Fitting a nanobody to a BrnT family toxin

A binder at this site must cover a patchwork of hydrophobic side chains, exposed backbone and acidic loops, paying for every polar group it takes out of water. The target is a BrnT family toxin from Alphaproteobacteria, possibly one domain of it, and the binder is a nanobody. Nothing here is measured: all structures and outcomes are computed.

Target sequence: MDIEFDPAKDVANVAKHGLSLADAAEFDLSTAVVLVDDRFDYRETRYRAFGLVGGEARCLVFAVRGATIRAISYRRAHRKEIRRHGL

Starting nanobody: QVQLVESGGGLVQAGGSLRLSCAASGFTFGNYIYHWYRQAPGKEREWVAAIIDRGSNIHYADSVKGRFTISRDNAKNTVYLQMNSLKPEDTAVYYCNVIVFGRGINPAEYWGQGTQVTVSA

Here is the predicted structure of the unmutated complex.
Amino acid sequence: MDIEFDPAKDVANVAKHGLSLADAAEFDLSTAVVLVDDRFDYRETRYRAFGLVGGEARCLVFAVRGATIRAISYRRAHRKEIRRHGL
Amino acid sequence: QVQLVESGGGLVQAGGSLRLSCAASGFTFGNYIYHWYRQAPGKEREWVAAIIDRGSNIHYADSVKGRFTISRDNAKNTVYLQMNSLKPEDTAVYYCNVIVFGRGINPAEYWGQGTQVTVSA
């Protein structure tokens, strides 16, 4: 398991989106459309990635921590996002 | 193993320009995100700009928008930071950073050694 996340954020993510932050392990960032998230803090840059998991478009917000990621939110992509990013 | 070599730093008068280069070598398969960061004495390191390979997305910190331009030479795997209208507060060590996403979720992050930029009044 190479994914970090806040357990409280995971509970909220499951409640809101029906997906666990741990499930982000299925996401292939090498083929994703990756954007810098426009919210920036002093200690870490956040990214937003759009890609397919089992043919379904997903959106992962994450930060990089050494050789792992910290998953922040994970959801299905919206129709507008699918169209915008050619998914 | 990816290696990053920055160049182009130096001493410049306020209002002047510098162009920094970051040459990357030792490439592996992956999706690459390039960054410039800077760190002034006694301050925390701050993000300056990002360019995302193949995503066509370029982003800047508010403090440098309109003055700095990040660009990429795809064939050379070299990223540039054109810094115009330099101010004394731009004085810092500038670092090139790359994040490589290979297969799966696991990133690899690489840093250069840094290049000093000093802007005098």

Numbering runs sequentially along each chain, without an antibody scheme. Target residues are called so, and all others are the binder's. Each round modifies the incumbent, the best design so far.

1. N31 in CDR1 hydrogen-bonds to the backbone of target L29 and A32, and N57 in CDR2 touches target L35. In CDR3, F101 rests on target L29, F62 and V64, while R103 grazes target D28 and S30. Is N31Y+N57Q+F101K+R103T predicted to be affinity-enhancing, affinity-reducing or neutral? Strongly affinity-reducing. No reliable pose emerges, and the starting design stays. Placing a charge against hydrophobic residues is a plausible cause, though four substitutions share the blame.

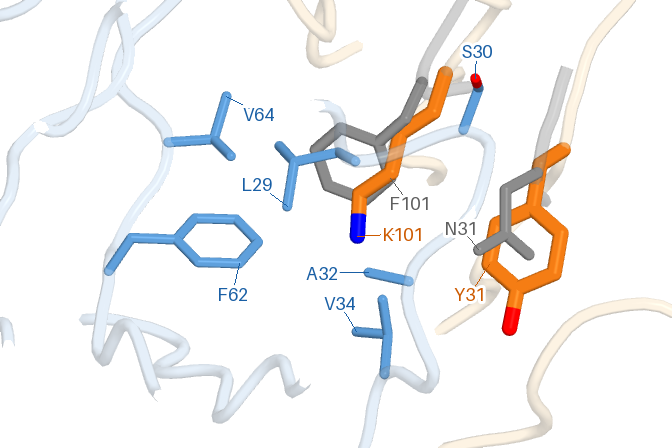
F101K and N31Y near target L29, S30 and F62, with old side chains gray, new ones orange and target residues blue. Dashes in these pictures mark polar contacts in a single prediction; a bond that most other predictions lack is treated as absent in the text.

2. I52 in CDR2 lies against target V34 and L35, and I99 in CDR3 against target Y47 and V64. Should we expect I52P+I99L to leave binding intact or change it? The prediction is a change, much for the worse. The pair finds no dependable pose and is dropped. Proline may distort CDR2, and leucine's different branching may fit less well.

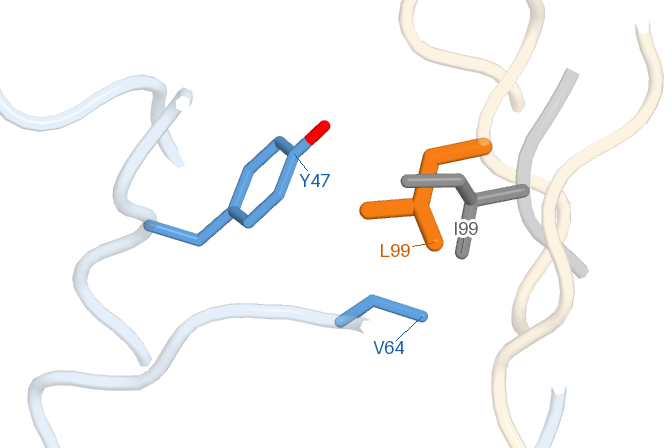
I99L beside target Y47 and V64.

3. In CDR3, G102 skims target D28 and S30, and P107 sits on target V64 and A67 through I69. Would G102K+P107V be a predicted gain or loss for binding? A large gain, making this the incumbent. K102 forms a backbone-to-backbone hydrogen bond with target S30, and V107 forms one with target A67. Valine has the amide hydrogen that proline lacks, which probably helps anchor the loop. H59 in CDR2 also bonds to target D38, and F101 trades target V64 for target V34 and Y47.

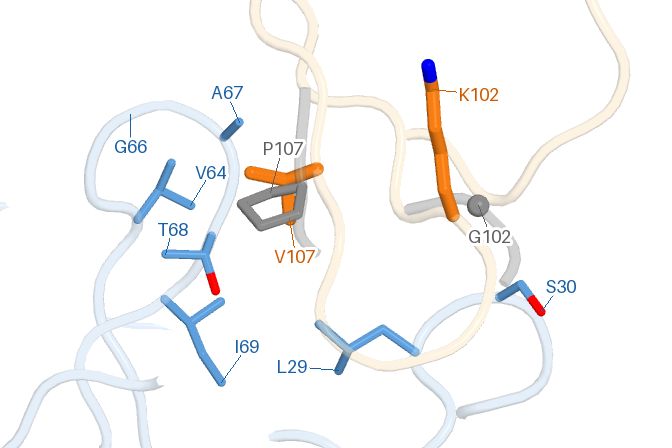
P107V and G102K near target S30, V64 and A67.

4. Y34 in CDR1 and I58 in CDR2 have no lasting target contact, I52 touches target L35, and N106 in CDR3 brushes target A67. How does Y34F+I52T+I58T+N106S classify for predicted affinity? As affinity-enhancing, so all four carry forward. F34 and T58 remain out of contact, T52 only grazes target V34 and L35, and S106 grazes target M1 and A67. These contacts do not explain the improvement.

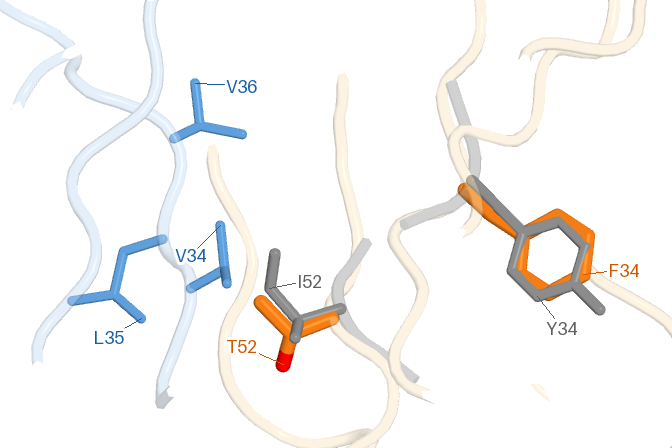
I52T and Y34F with target V34, L35 and V36.

5. F101 now covers target L29, V34, Y47 and F62, and the G104 backbone in CDR3 bonds to target D28 and L29. Should we expect F101L+G104V to preserve binding? No, it is predicted to weaken greatly, and the incumbent stands. L101 reaches only target L29 and F62, V104 loses its hold, and the K102 backbone bond disappears. Leucine probably underfills the patch, while branched valine may disturb the loop.

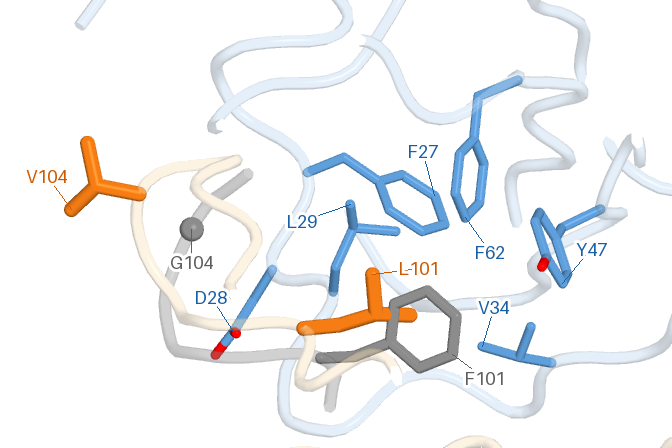
F101L and G104V near target D28, L29, Y47 and F62.

6. R103 barely reaches target D28 and S30, and S106 barely reaches target M1 and A67. Would R103K+S106V be a gain or a loss in modelled binding? A large loss, with no trustworthy pose, so neither is kept. Such faint contacts offer no explanation, although the shape of CDR3 may depend on these residues.

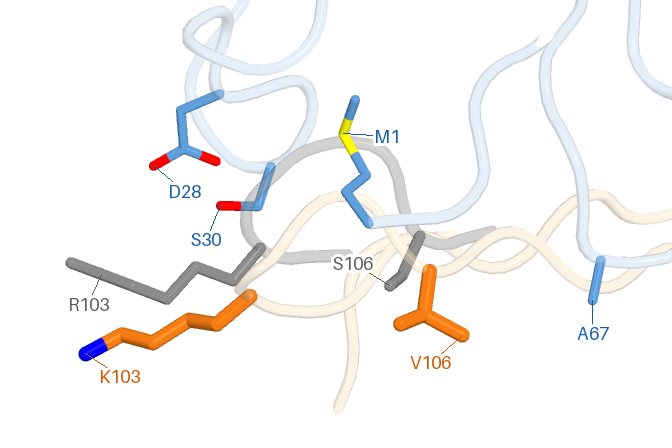
R103K and S106V with target M1, D28, S30 and A67.

7. I99 touches target V64, and F101 occupies its hydrophobic patch. Is I99V+F101Y predicted to enhance affinity, reduce it or be neutral? To reduce it sharply, so it is discarded. V99 only skims target Y47 and V64, Y101 loses target Y47, and V107 loses its backbone bond. A shorter side chain and an added hydroxyl may together unsettle the packing.

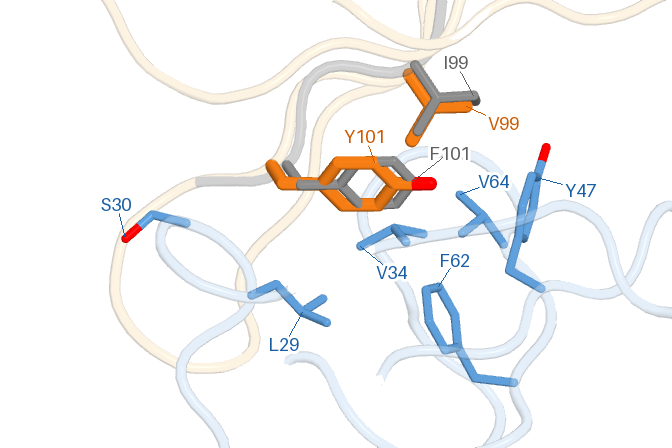
F101Y and I99V among target L29, V34, Y47, F62 and V64.

8. F101 rests on target L29, V34, Y47 and F62, and K102 pairs its backbone with target S30. Should we expect F101Q+K102L to leave binding intact? The model says it changes, much for the worse. No convincing pose appears, and the incumbent remains. Glutamine's polar amide is probably a poor replacement for a ring in such oily surroundings.

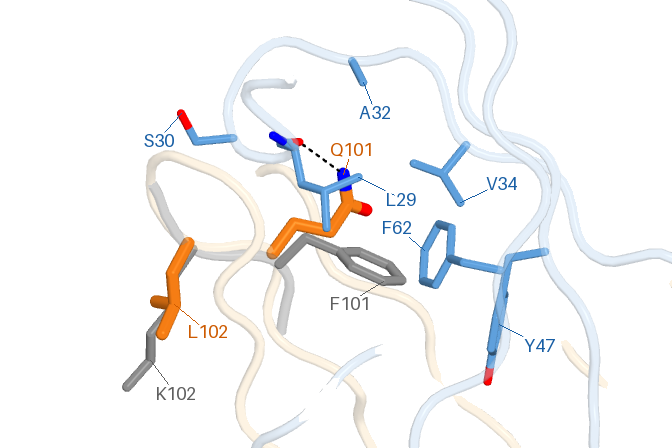
F101Q and K102L near target L29, S30 and F62.

9. N31 bonds to the target backbone, I33 in CDR1 spans target V34 through V36 and Y47, and R103 is peripheral. I105 in CDR3 nestles against target I3, A25 and I69, its backbone bonding to target T68. Would N31F+I33Y+R103N+I105W be a predicted gain or loss? A large loss, without a reliable pose, and it is set aside. Three new aromatic side chains may crowd the interface, and phenylalanine cannot make asparagine's side-chain bonds.

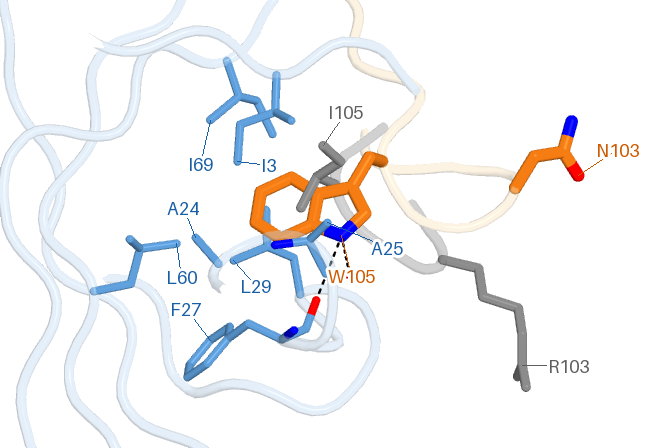
I105W and R103N with target I3, A25, L29 and I69.

10. R103 grazes target D28 and S30, while I105 contacts target I3, A25, T68 and I69. How does R103V+I105G classify for predicted affinity? As affinity-reducing, so the incumbent holds. V103 skims target S30, G105 merely brushes target M1, and the K102 backbone bond is lost. Removing the isoleucine side chain probably leaves a hydrophobic pocket unfilled.

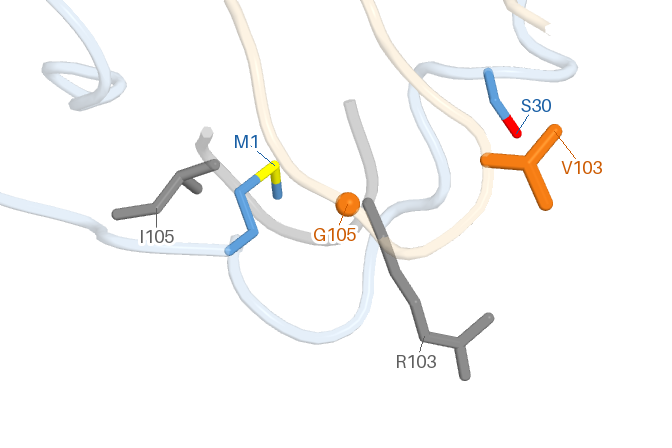
I105G and R103V near target M1 and S30, with the old binder laid onto the new pose.

11. A50 in CDR2 touches target V36, and R103 lies at the rim near target D28 and S30. Should we expect A50M+R103Q to leave binding intact or change it? A change is predicted, much for the worse, and the pair is dropped. Both new residues keep the old contacts, but I33 and H35 in CDR1 stop packing against target Y47. Methionine's bulk may displace its neighbors, though the lost arginine could also matter.

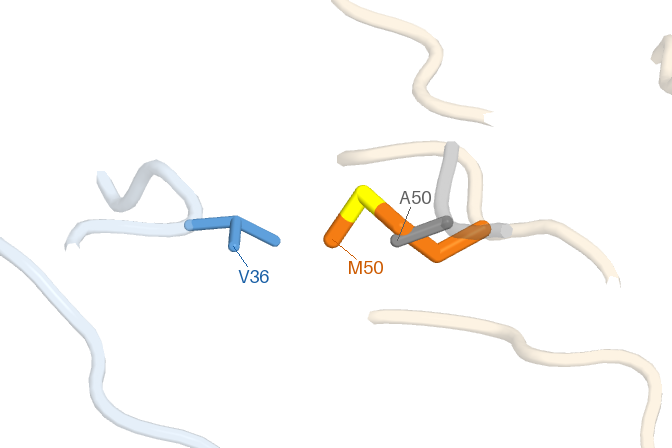
A50M beside target V36.

12. R54 in CDR2 has no persistent target contact, and F101 sits on target L29, V34, Y47 and F62. Would R54F+F101R be a gain or a loss for predicted binding? A large loss, leaving the incumbent in place. The pose is unreliable, plausibly because arginine brings a charge into a hydrophobic patch.

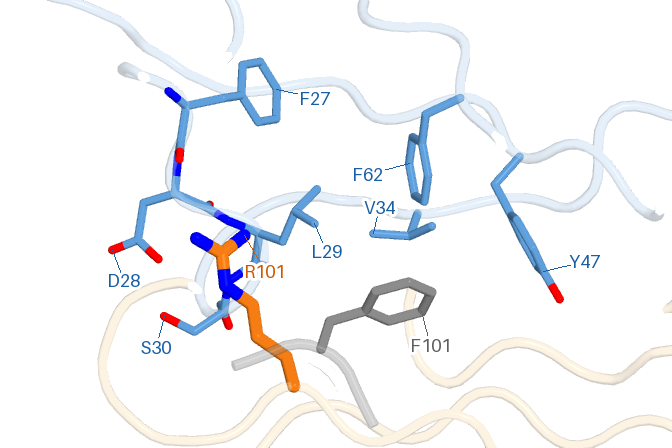
F101R laid onto the incumbent's pose, near target L29, V34, Y47 and F62.

13. I33 spans target V34 through V36 and Y47, R54 is free of the target, and F101 and I105 fill their hydrophobic sites. Is I33L+R54Y+F101L+I105T predicted to be affinity-enhancing, affinity-reducing or neutral? Affinity-reducing, and it goes no further. Y54 gains target V33 and L35, but L33 loses target L35 and V36, L101 loses target Y47, and T105 loses target A25 and T68. New contacts at the edge apparently cannot repay thinner central packing.

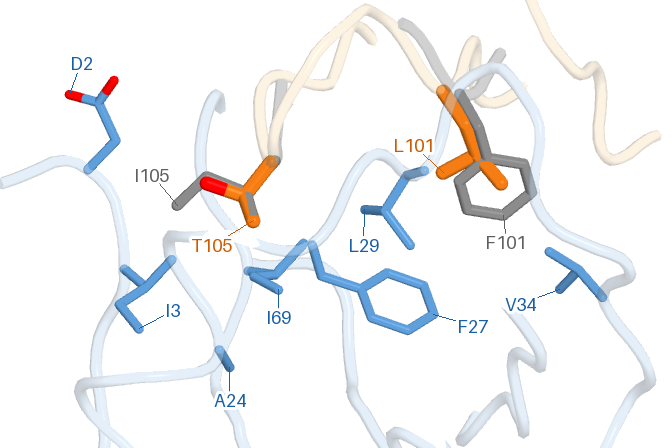
I105T and F101L near target I3, L29, V34 and I69.

14. N31 bonds to the backbone of target L29 and A32, and I99 touches target V64. Should we expect N31L+I99Y to preserve binding? No, the prediction is a change for the worse, and the incumbent stays. L31 meets target S30 and V34 but forms neither hydrogen bond. Y99 adds target Y47 while H35 stops packing there. The extra hydrophobic contact probably fails to replace the polar anchor.

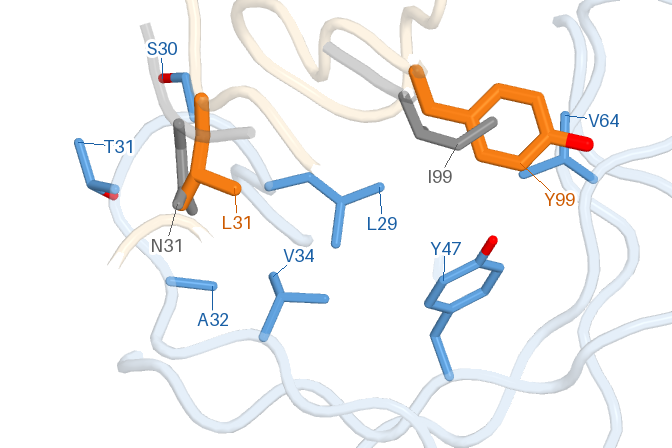
N31L and I99Y near target L29, A32, Y47 and V64.

15. I33 covers target V34 through V36 and Y47, and V100 in CDR3 has no stable target contact. K102 bonds to target S30, and I105 holds its pocket and target T68. Would I33V+V100L+K102G+I105L be a predicted gain or loss? A loss, so none is kept. V33 retains only target Y47. L105 touches more of the target, but its backbone bond and that of V107 vanish, which may outweigh the added packing. G102 still bonds to target S30, so that bond does not require lysine.

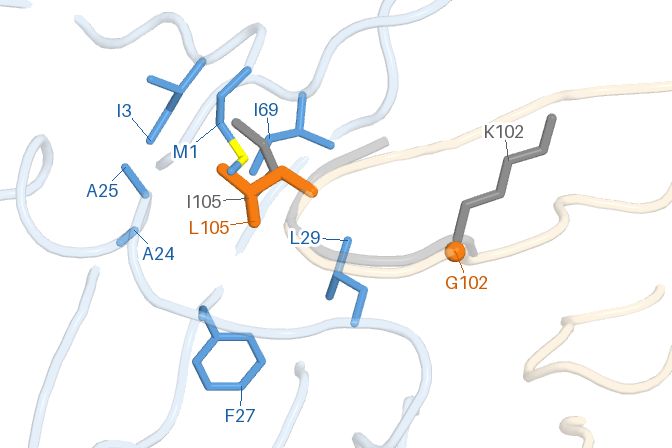
I105L and K102G with target I3, A25, F27, L29 and I69.

16. N57 lies against target L35, and V100 makes no lasting contact. How does N57V+V100I classify for predicted affinity? As affinity-enhancing, and it becomes the incumbent. V57 keeps target L35, I100 stays out of contact, and I33 loses target V36. Valine probably suits a leucine neighbor better than an amide does, although I100 could contribute indirectly.

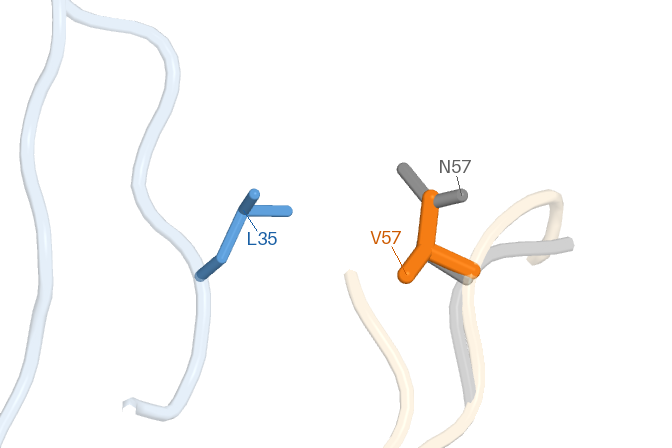
N57V beside target L35.

17. I99 rests on target Y47 and V64, and the G104 backbone bonds to target D28 and L29. Should we expect I99L+G104D to leave binding intact or change it? It is predicted to change for the worse, and the incumbent remains. Both positions keep their contacts, but I33, F101 and V107 lose packing. Aspartate may be repelled by target D28, or leucine may nudge its neighbors.

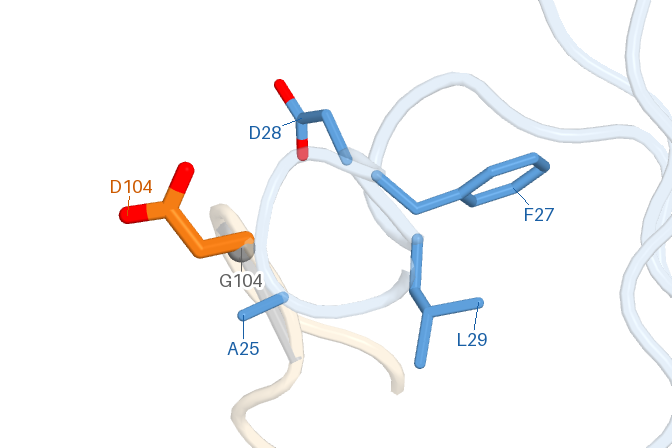
G104D near target F27, D28 and L29.

The best design comes from round 16 and is predicted to bind far better than the start, with a confidently modelled interface. It carries Y34F+I52T+N57V+I58T+V100I+G102K+N106S+P107V.

Final nanobody: QVQLVESGGGLVQAGGSLRLSCAASGFTFGNYIFHWYRQAPGKEREWVAAITDRGSVTHYADSVKGRFTISRDNAKNTVYLQMNSLKPEDTAVYYCNVIIFKRGISVAEYWGQGTQVTVSA

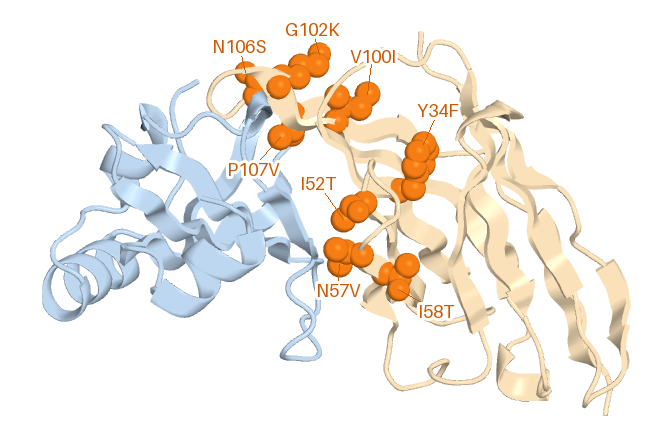
The final complex, with the target pale blue, the binder pale orange and side chains that differ from the start as orange spheres.

Because substitutions always come in groups, lessons about single positions are inferences. The predictions favor a hydrophobic center: phenylalanine at 101 against target L29, V34, Y47 and F62, flanked by isoleucines at 33, 99 and 105. Valines suit position 57, beside target L35, and position 107, where the backbone can pair with target A67.

Around this center, they favor backbone hydrogen bonds from K102, G104, I105 and V107, and an asparagine at 31 to meet the backbone of target L29 and A32. H35, Y37 and H59 hydrogen-bond to target Y47, T45 and D38 respectively, and framework E44 forms a salt bridge with target R43.

The predictions argue against polar or charged residues at 101, resizing or reshaping the three isoleucines, adding a side chain at 104 or bulk at 50, and proline at 52 or 107. They also favor leaving R103 alone: it scarcely touches the target, yet every variant that replaces it fares worse.